Target, the flagellar protein FliJ from Micrococcaceae: MSRGFSLAGLLRVRQLAERRAAGELAAANAAVRGNRRQREQALAQLHGTGEDPVDSGSLLAIAAARSAGRAALADLQALDARLVQEAERAAERYQVARSELKAVEKLEERHQQQERTEQLRTEQQLLDEMAGTTARKGHT

Starting design, an 80-residue minibinder: EELNANGETPEELERRRARTLRLLARADAEVARLAIENGELRREYHATGSMEVFAEAMRVYRRAWEAFARSQRYNRALLQ

Structure prediction before any mutation:
Amino acid sequence: MSRGFSLAGLLRVRQLAERRAAGELAAANAAVRGNRRQREQALAQLHGTGEDPVDSGSLLAIAAARSAGRAALADLQALDARLVQEAERAAERYQVARSELKAVEKLEERHQQQERTEQLRTEQQLLDEMAGTTARKGHT
Amino acid sequence: EELNANGETPEELERRRARTLRLLARADAEVARLAIENGELRREYHATGSMEVFAEAMRVYRRAWEAFARSQRYNRALLQ
């Protein structure tokens, strides 16, 4: 016995999974963009260092500030690599979820087509019986 | 278009920035080393009155400023 509830339930599960995966991909891509904006800000801050040294003490202070700025850039670059990998994995999960949804959509489409064909067959049988019944009464 | 104002792909820009940051790091390390050495020589001069130590302190100070000039050139290049 074929039950439309079974296909409808599976379709709903696949739709929710695809929507969740799309949201996770969007969030992962946003994280990459956000981190890259922070990296550009850190570059600008580093570029702004080095004004008005006057002695060995201020030269040392500028070198220390730049060392700290370069360390921050290194951390942001390492995070970019991780975030890009996470976005790639989220994209793969999204493609799988989308493919699984499309497969269930095709099954539902075939099921609906089979139901329409069965309905038309049943309707034709009823019309044939009505015509036979009408012909029998017309003899009397 | 994938190219920036200098005709670089994103990958070429990142490689150039990485090279510039490495050169900046070397120059700043040299500035720090020479500034520390200058401070040590100045303390020795104040303790001994040696004019030979004073002359060395001044030579190291000039070298620190030369390293800083290189550091400034690399720093200015970061956003070009």

The site ran along two helical stretches of FliJ and the loop between them, mixing hydrophobic side chains (L43, L46, L59, I62, L73) with charged ones (R39, E40, R66, R70). The binder faced it with two helices. Every structure and binding outcome here was computed, and none was measured.

## Step 1: L24->M/N75->Q

Binder L24 rested on target L46, while binder N75 hydrogen-bonded to the backbone of target H47 and touched H47 and R66. With L24->M/N75->Q, predicted binding dropped sharply. No reliable pose emerged. The longer glutamine may have misplaced its amide, but neither swap was tested alone.

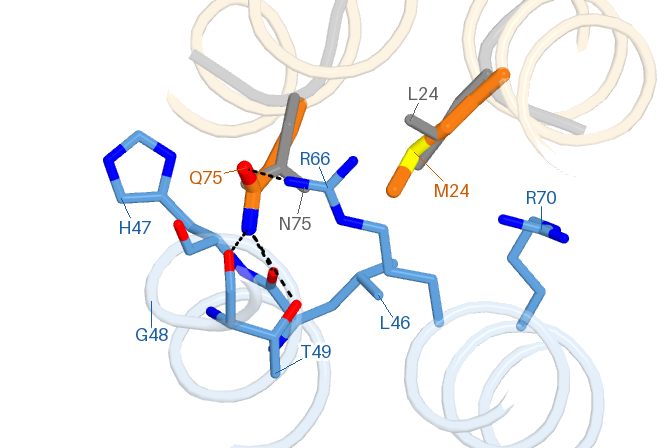
L24->M/N75->Q near target L46, H47, R66 and R70, with old side chains gray, new ones orange and target residues blue. Only one of the repeated predictions is pictured each time, with dashes for its possible hydrogen bonds; the discussion ignores those that don't recur across predictions.

## Step 2: L24->Y/A25->W

Beside the L24 contact with target L46, binder A25 lay against target R70. The L24->Y/A25->W variant's predicted affinity decreased greatly. Its placement was uncertain, perhaps because the aromatic rings crowded a closely fitting helix face.

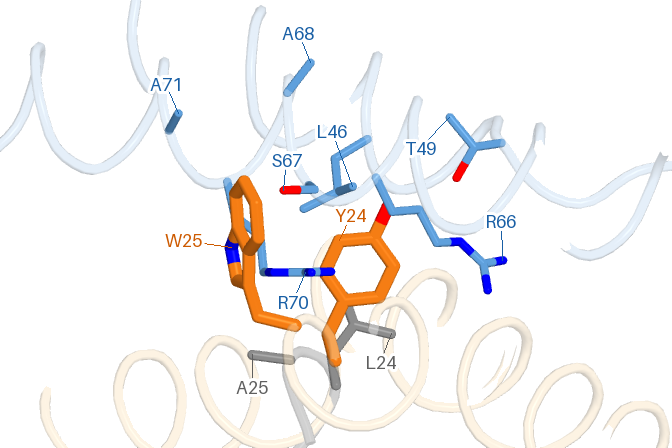
L24->Y/A25->W laid onto the earlier pose, near target L46, R66 and R70.

## Step 3: V31->I/Y61->F

Binder V31 touched target L59, and binder Y61 touched target D55 and S56. For V31->I/Y61->F, the computed verdict was strongly unfavorable. The complex could not be modelled with confidence. Either the added methyl group or the missing hydroxyl could have been responsible.

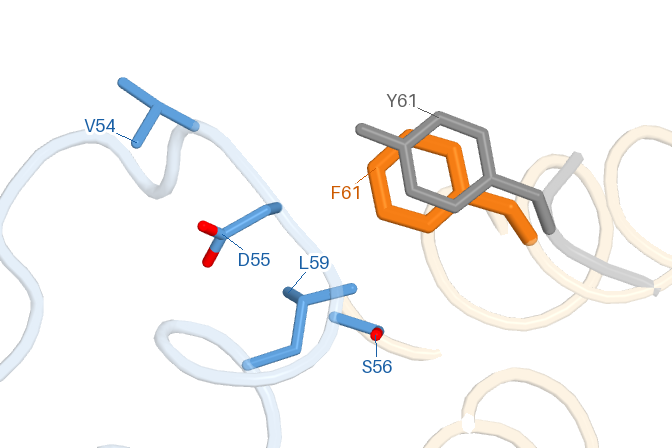
Y61->F near target V54, D55, S56 and L59.

## Step 4: W65->Q

Binder W65 covered target P53, V54 and L59. With W65->Q, modelled binding improved over the parent sequence. Q65 made no lasting target contact, but binder Y61 now reached target L59. Removing the bulky indole may have let its neighbors settle more closely. This variant became the parent sequence.

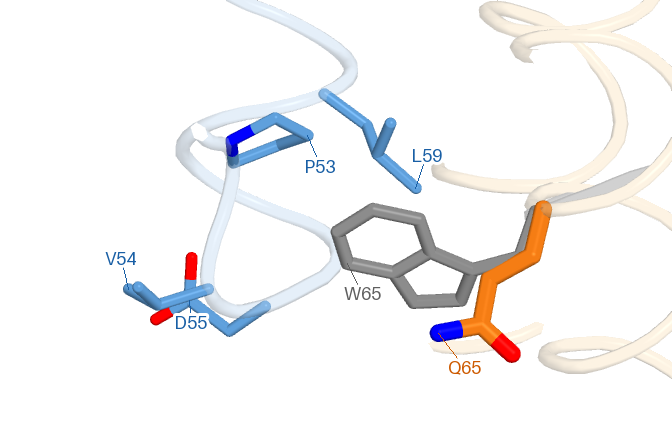
W65->Q near target P53, V54, D55 and L59.

## Step 5: A35->Y/I36->E

Binder A35 sat against target S56 and L60, and binder I36 also touched L60. For the binder carrying A35->Y/I36->E, predicted association was heavily disfavored relative to the parent sequence. No dependable pose was found. A ring in alanine's small space, or a carboxylate beside leucine, could have spoiled the fit.

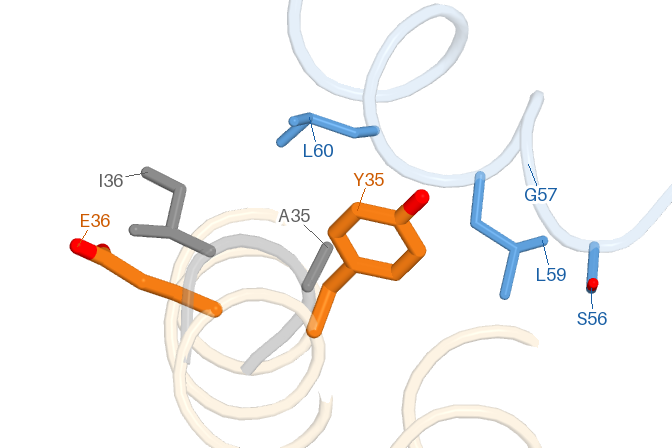
A35->Y/I36->E near target S56, G57, L59 and L60.

## Step 6: R17->H/V31->I

Binder R17 formed a salt bridge with target E40 and leaned on L43; binder V31 touched target L59. When R17->H/V31->I was tried, computed binding fell steeply. The binder had no well-defined position. Histidine lacks arginine's reach and is mostly uncharged, though the recurrence of V31->I from step 3 also cast suspicion on that swap.

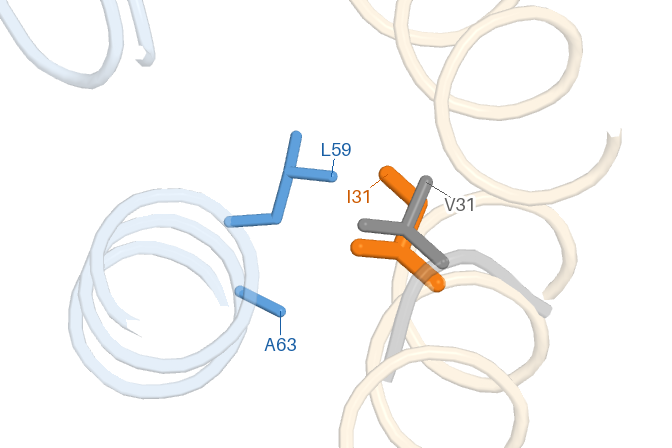
V31->I near target L59 and A63.

## Step 7: E40->R

The binder's own E40 had no regular contact with FliJ. The E40->R variant's predicted affinity was roughly maintained. The arginine made no regular contact either, which probably explained why reversing the charge mattered little. The parent sequence was kept.

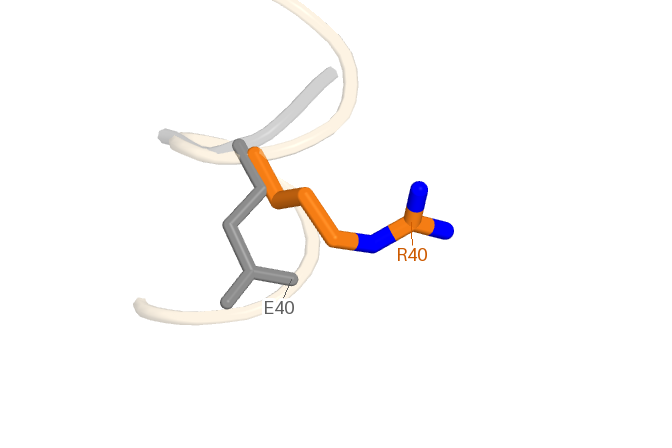
E40->R on the binder, with no target residue close enough to be drawn.

## Step 8: F68->L

Binder F68 nestled among target G50, P53, L59 and I62. The modelled verdict on F68->L was strongly unfavorable. No trustworthy pose remained. Leucine is hydrophobic too, but probably could not span this patch as the broad, flat ring had.

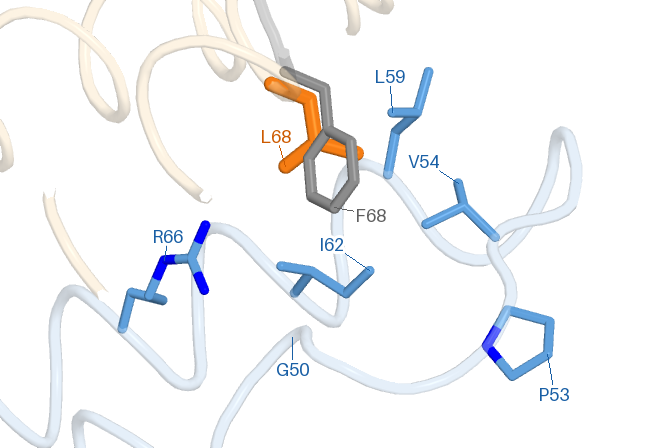
F68->L near target G50, P53, L59 and I62.

## Step 9: L24->P

Binder L24, within the first helix, still touched target L46. With L24->P, predicted binding deteriorated severely against the parent sequence. The pose was unresolved. Proline cannot donate a backbone hydrogen bond and may have distorted the helix, so the result said little about the need for leucine.

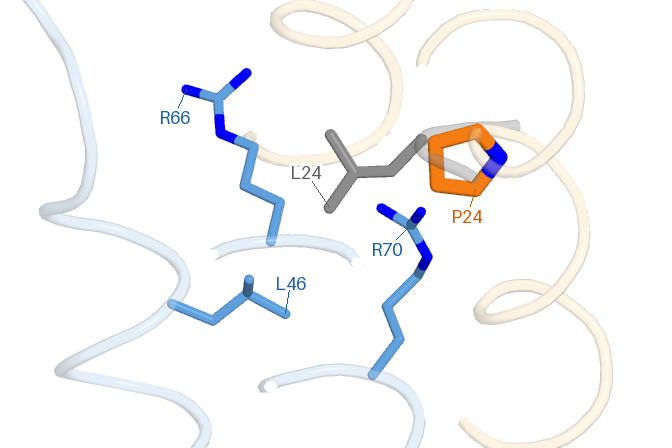
L24->P near target L46, R66 and R70.

## Step 10: L79->W

Binder L79, just beyond the second helix, lay on target L43, A44 and H47. For the binder carrying L79->W, computed association was far less favored than for the parent sequence. No convincing complex formed. The rigid indole was probably too large for this spot.

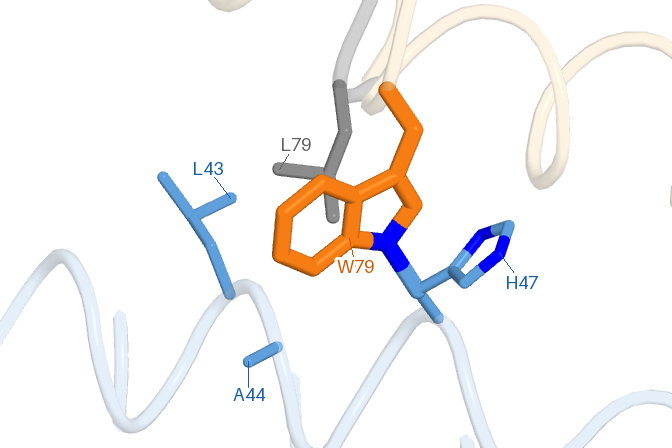
L79->W near target L43, A44 and H47.

## Step 11: E14->Y

Binder E14 made a salt bridge with target R39. When E14->Y was tried, modelled binding held about steady. Y14 touched target Q77 instead, and binder L79 lost contact with target A44. The new packing may have offset the losses, or this peripheral bridge contributed little. The swap was not carried forward.

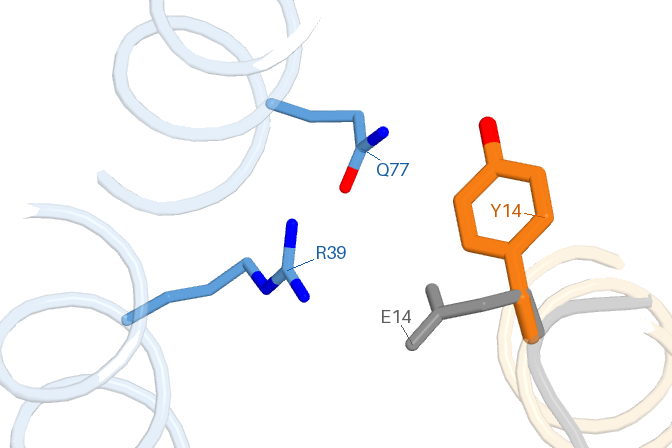
E14->Y near target R39 and Q77.

## Step 12: D28->E/R76->L

Binder D28 touched target A63 and R66 and formed salt bridges with R66 and R70; binder R76 only grazed target H47. The D28->E/R76->L variant's predicted affinity decreased greatly.

E28 preserved those contacts, L76 settled on target H47, and binder Y61 gained a hydrogen bond to the backbone of target V54. However, binder L24, F68 and L79 lost touch with target L46, G50 and L43, respectively, and binder R17 approached the like-charged target R39. The longer acid may have shifted the binder, though the swaps were not separated.

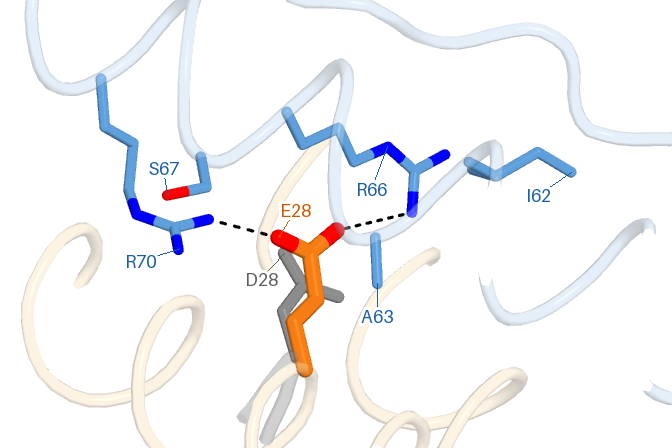
D28->E near target A63, R66 and R70.

## Step 13: L21->Q

Binder L21 lay against target R70 and L73. For L21->Q, the computed verdict was strongly unfavorable. The pose became uncertain. A polar amide was probably a poor partner for a leucine and the hydrocarbon stem of an arginine.

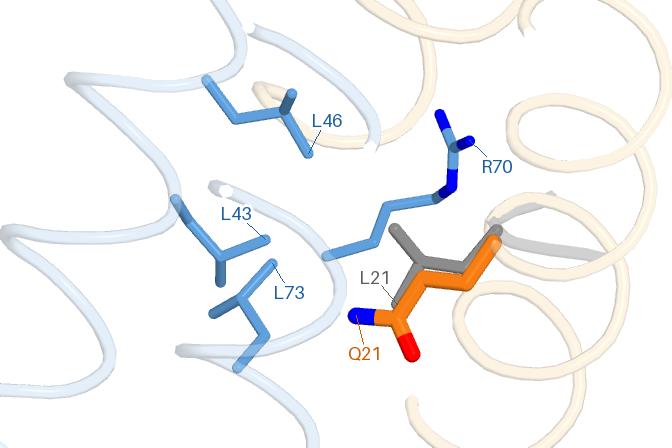
L21->Q laid onto the earlier pose, near target L43, L46, R70 and L73.

## Step 14: A18->D/N38->D

Binder A18 had no persistent target contact, while binder N38 touched and hydrogen-bonded to target S56. With A18->D/N38->D, predicted binding improved over the parent sequence. D38 kept the same interactions, and D18 brushed target Q77. A carboxylate may accept serine's hydrogen bond more strongly, or extra negative charge may have suited the arginine-rich target, but the contacts did not settle the cause. Both swaps were carried forward.

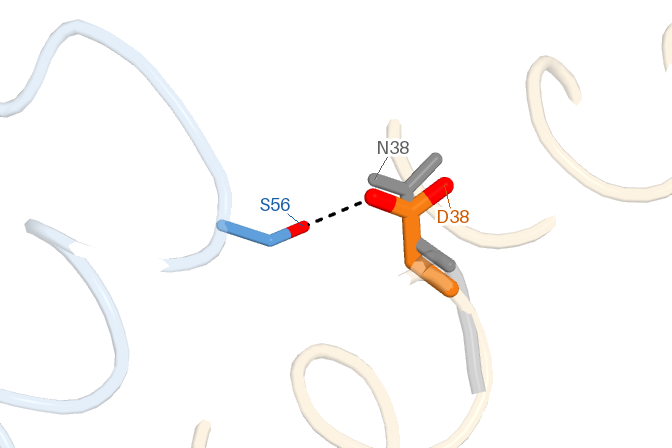
N38->D beside target S56.

## Step 15: L23->G/L24->E

Binder L23 made no sustained target contact, while L24 now touched target L46 and R70. For the binder carrying L23->G/L24->E, modelled association was favored over the parent sequence.

E24 gave up that packing for a salt bridge with target R70, which binder L21 now also touched. G23 stayed clear of the target. Binder D28 lost its bridge to target R66, and binder N75 its hydrogen bond to the target H47 backbone. Unlike the residues tried earlier at position 24, glutamate offered a charge complementary to R70. That plausibly explained the gain, although G23 may have contributed. This variant became the parent sequence.

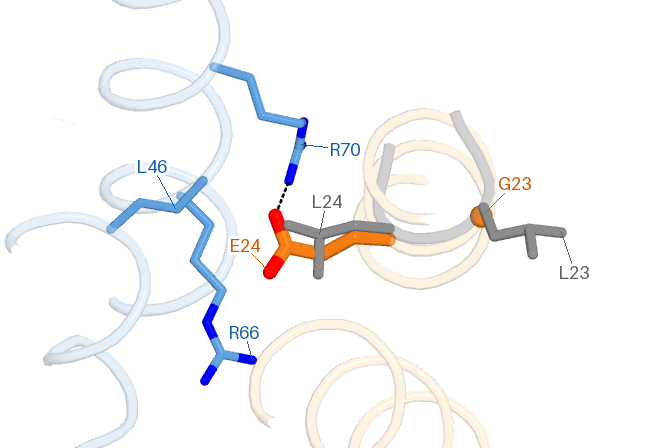
L23->G/L24->E near target L46, R66 and R70.

## Step 16: Y61->K/A64->W

Binder Y61 rested on target D55 and L59, and binder A64 just reached L59. When Y61->K/A64->W was tried, predicted binding dropped sharply. K61 only skimmed target S56, while W64 pressed on S56 and L59. Binder A35 and D38 both lost contact with S56, including the D38 hydrogen bond. The indole may have displaced them, and losing the tyrosine may also have been costly.

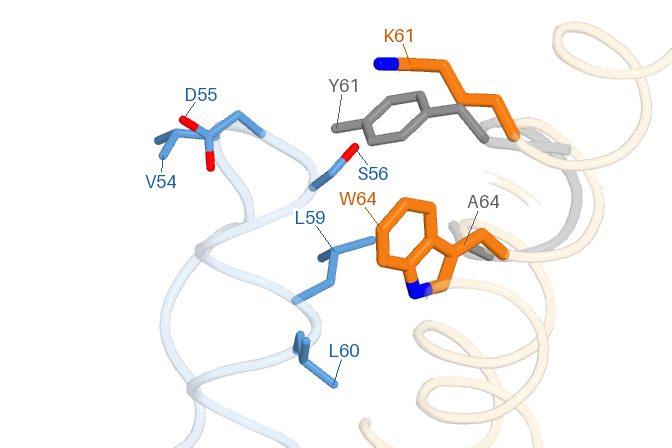
Y61->K/A64->W near target D55, S56 and L59.

## The resulting design

The best design came from step 15 and carried A18->D/L23->G/L24->E/N38->D/W65->Q. Its interface was confidently modelled, and its predicted binding was far better than that of the starting design.

Final sequence: EELNANGETPEELERRRDRTLRGEARADAEVARLAIEDGELRREYHATGSMEVFAEAMRVYRRAQEAFARSQRYNRALLQ

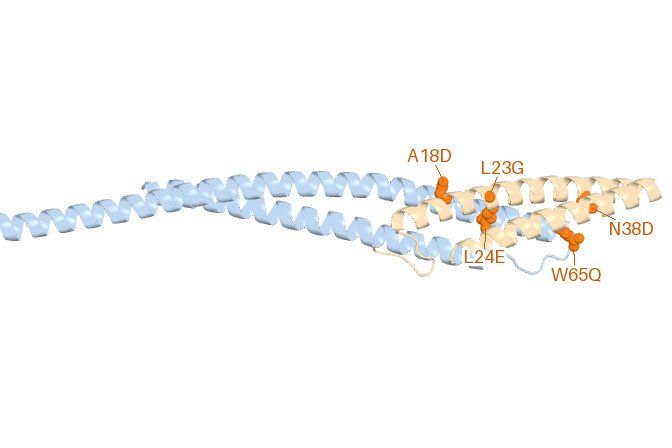
The whole final complex, with the target pale blue, the binder pale orange and side chains differing from the start as orange spheres.

## What FliJ wants from a binder

The predictions favored well-fitted hydrophobic side chains at three binder positions: L21 against target R70 and L73, F68 against P53, L59 and I62, and L79 against L43 and H47. Making the first polar, the second smaller or the third larger each proved very costly in the models.

Around these, the best design placed acidic E24 and D28 at target R70, D38 at target S56, and R17 at target E40. Binder S71 and Q72 hydrogen-bonded to target R66, and binder N75 to the backbone of target L46. Compact binder A25, V31 and A35 and aromatic Y61 added packing. Evidence for these positions was weaker, coming from paired swaps or from the structures alone. Binder positions 14 and 40 tolerated the swaps tried.

The predictions argued against proline at binder position 24 and, less directly, against bulky rings at 25, 35 and 64. At 65, they favored glutamine over tryptophan even though it made no lasting contact, suggesting that this site rewarded close fit and complementary charge more than added bulk.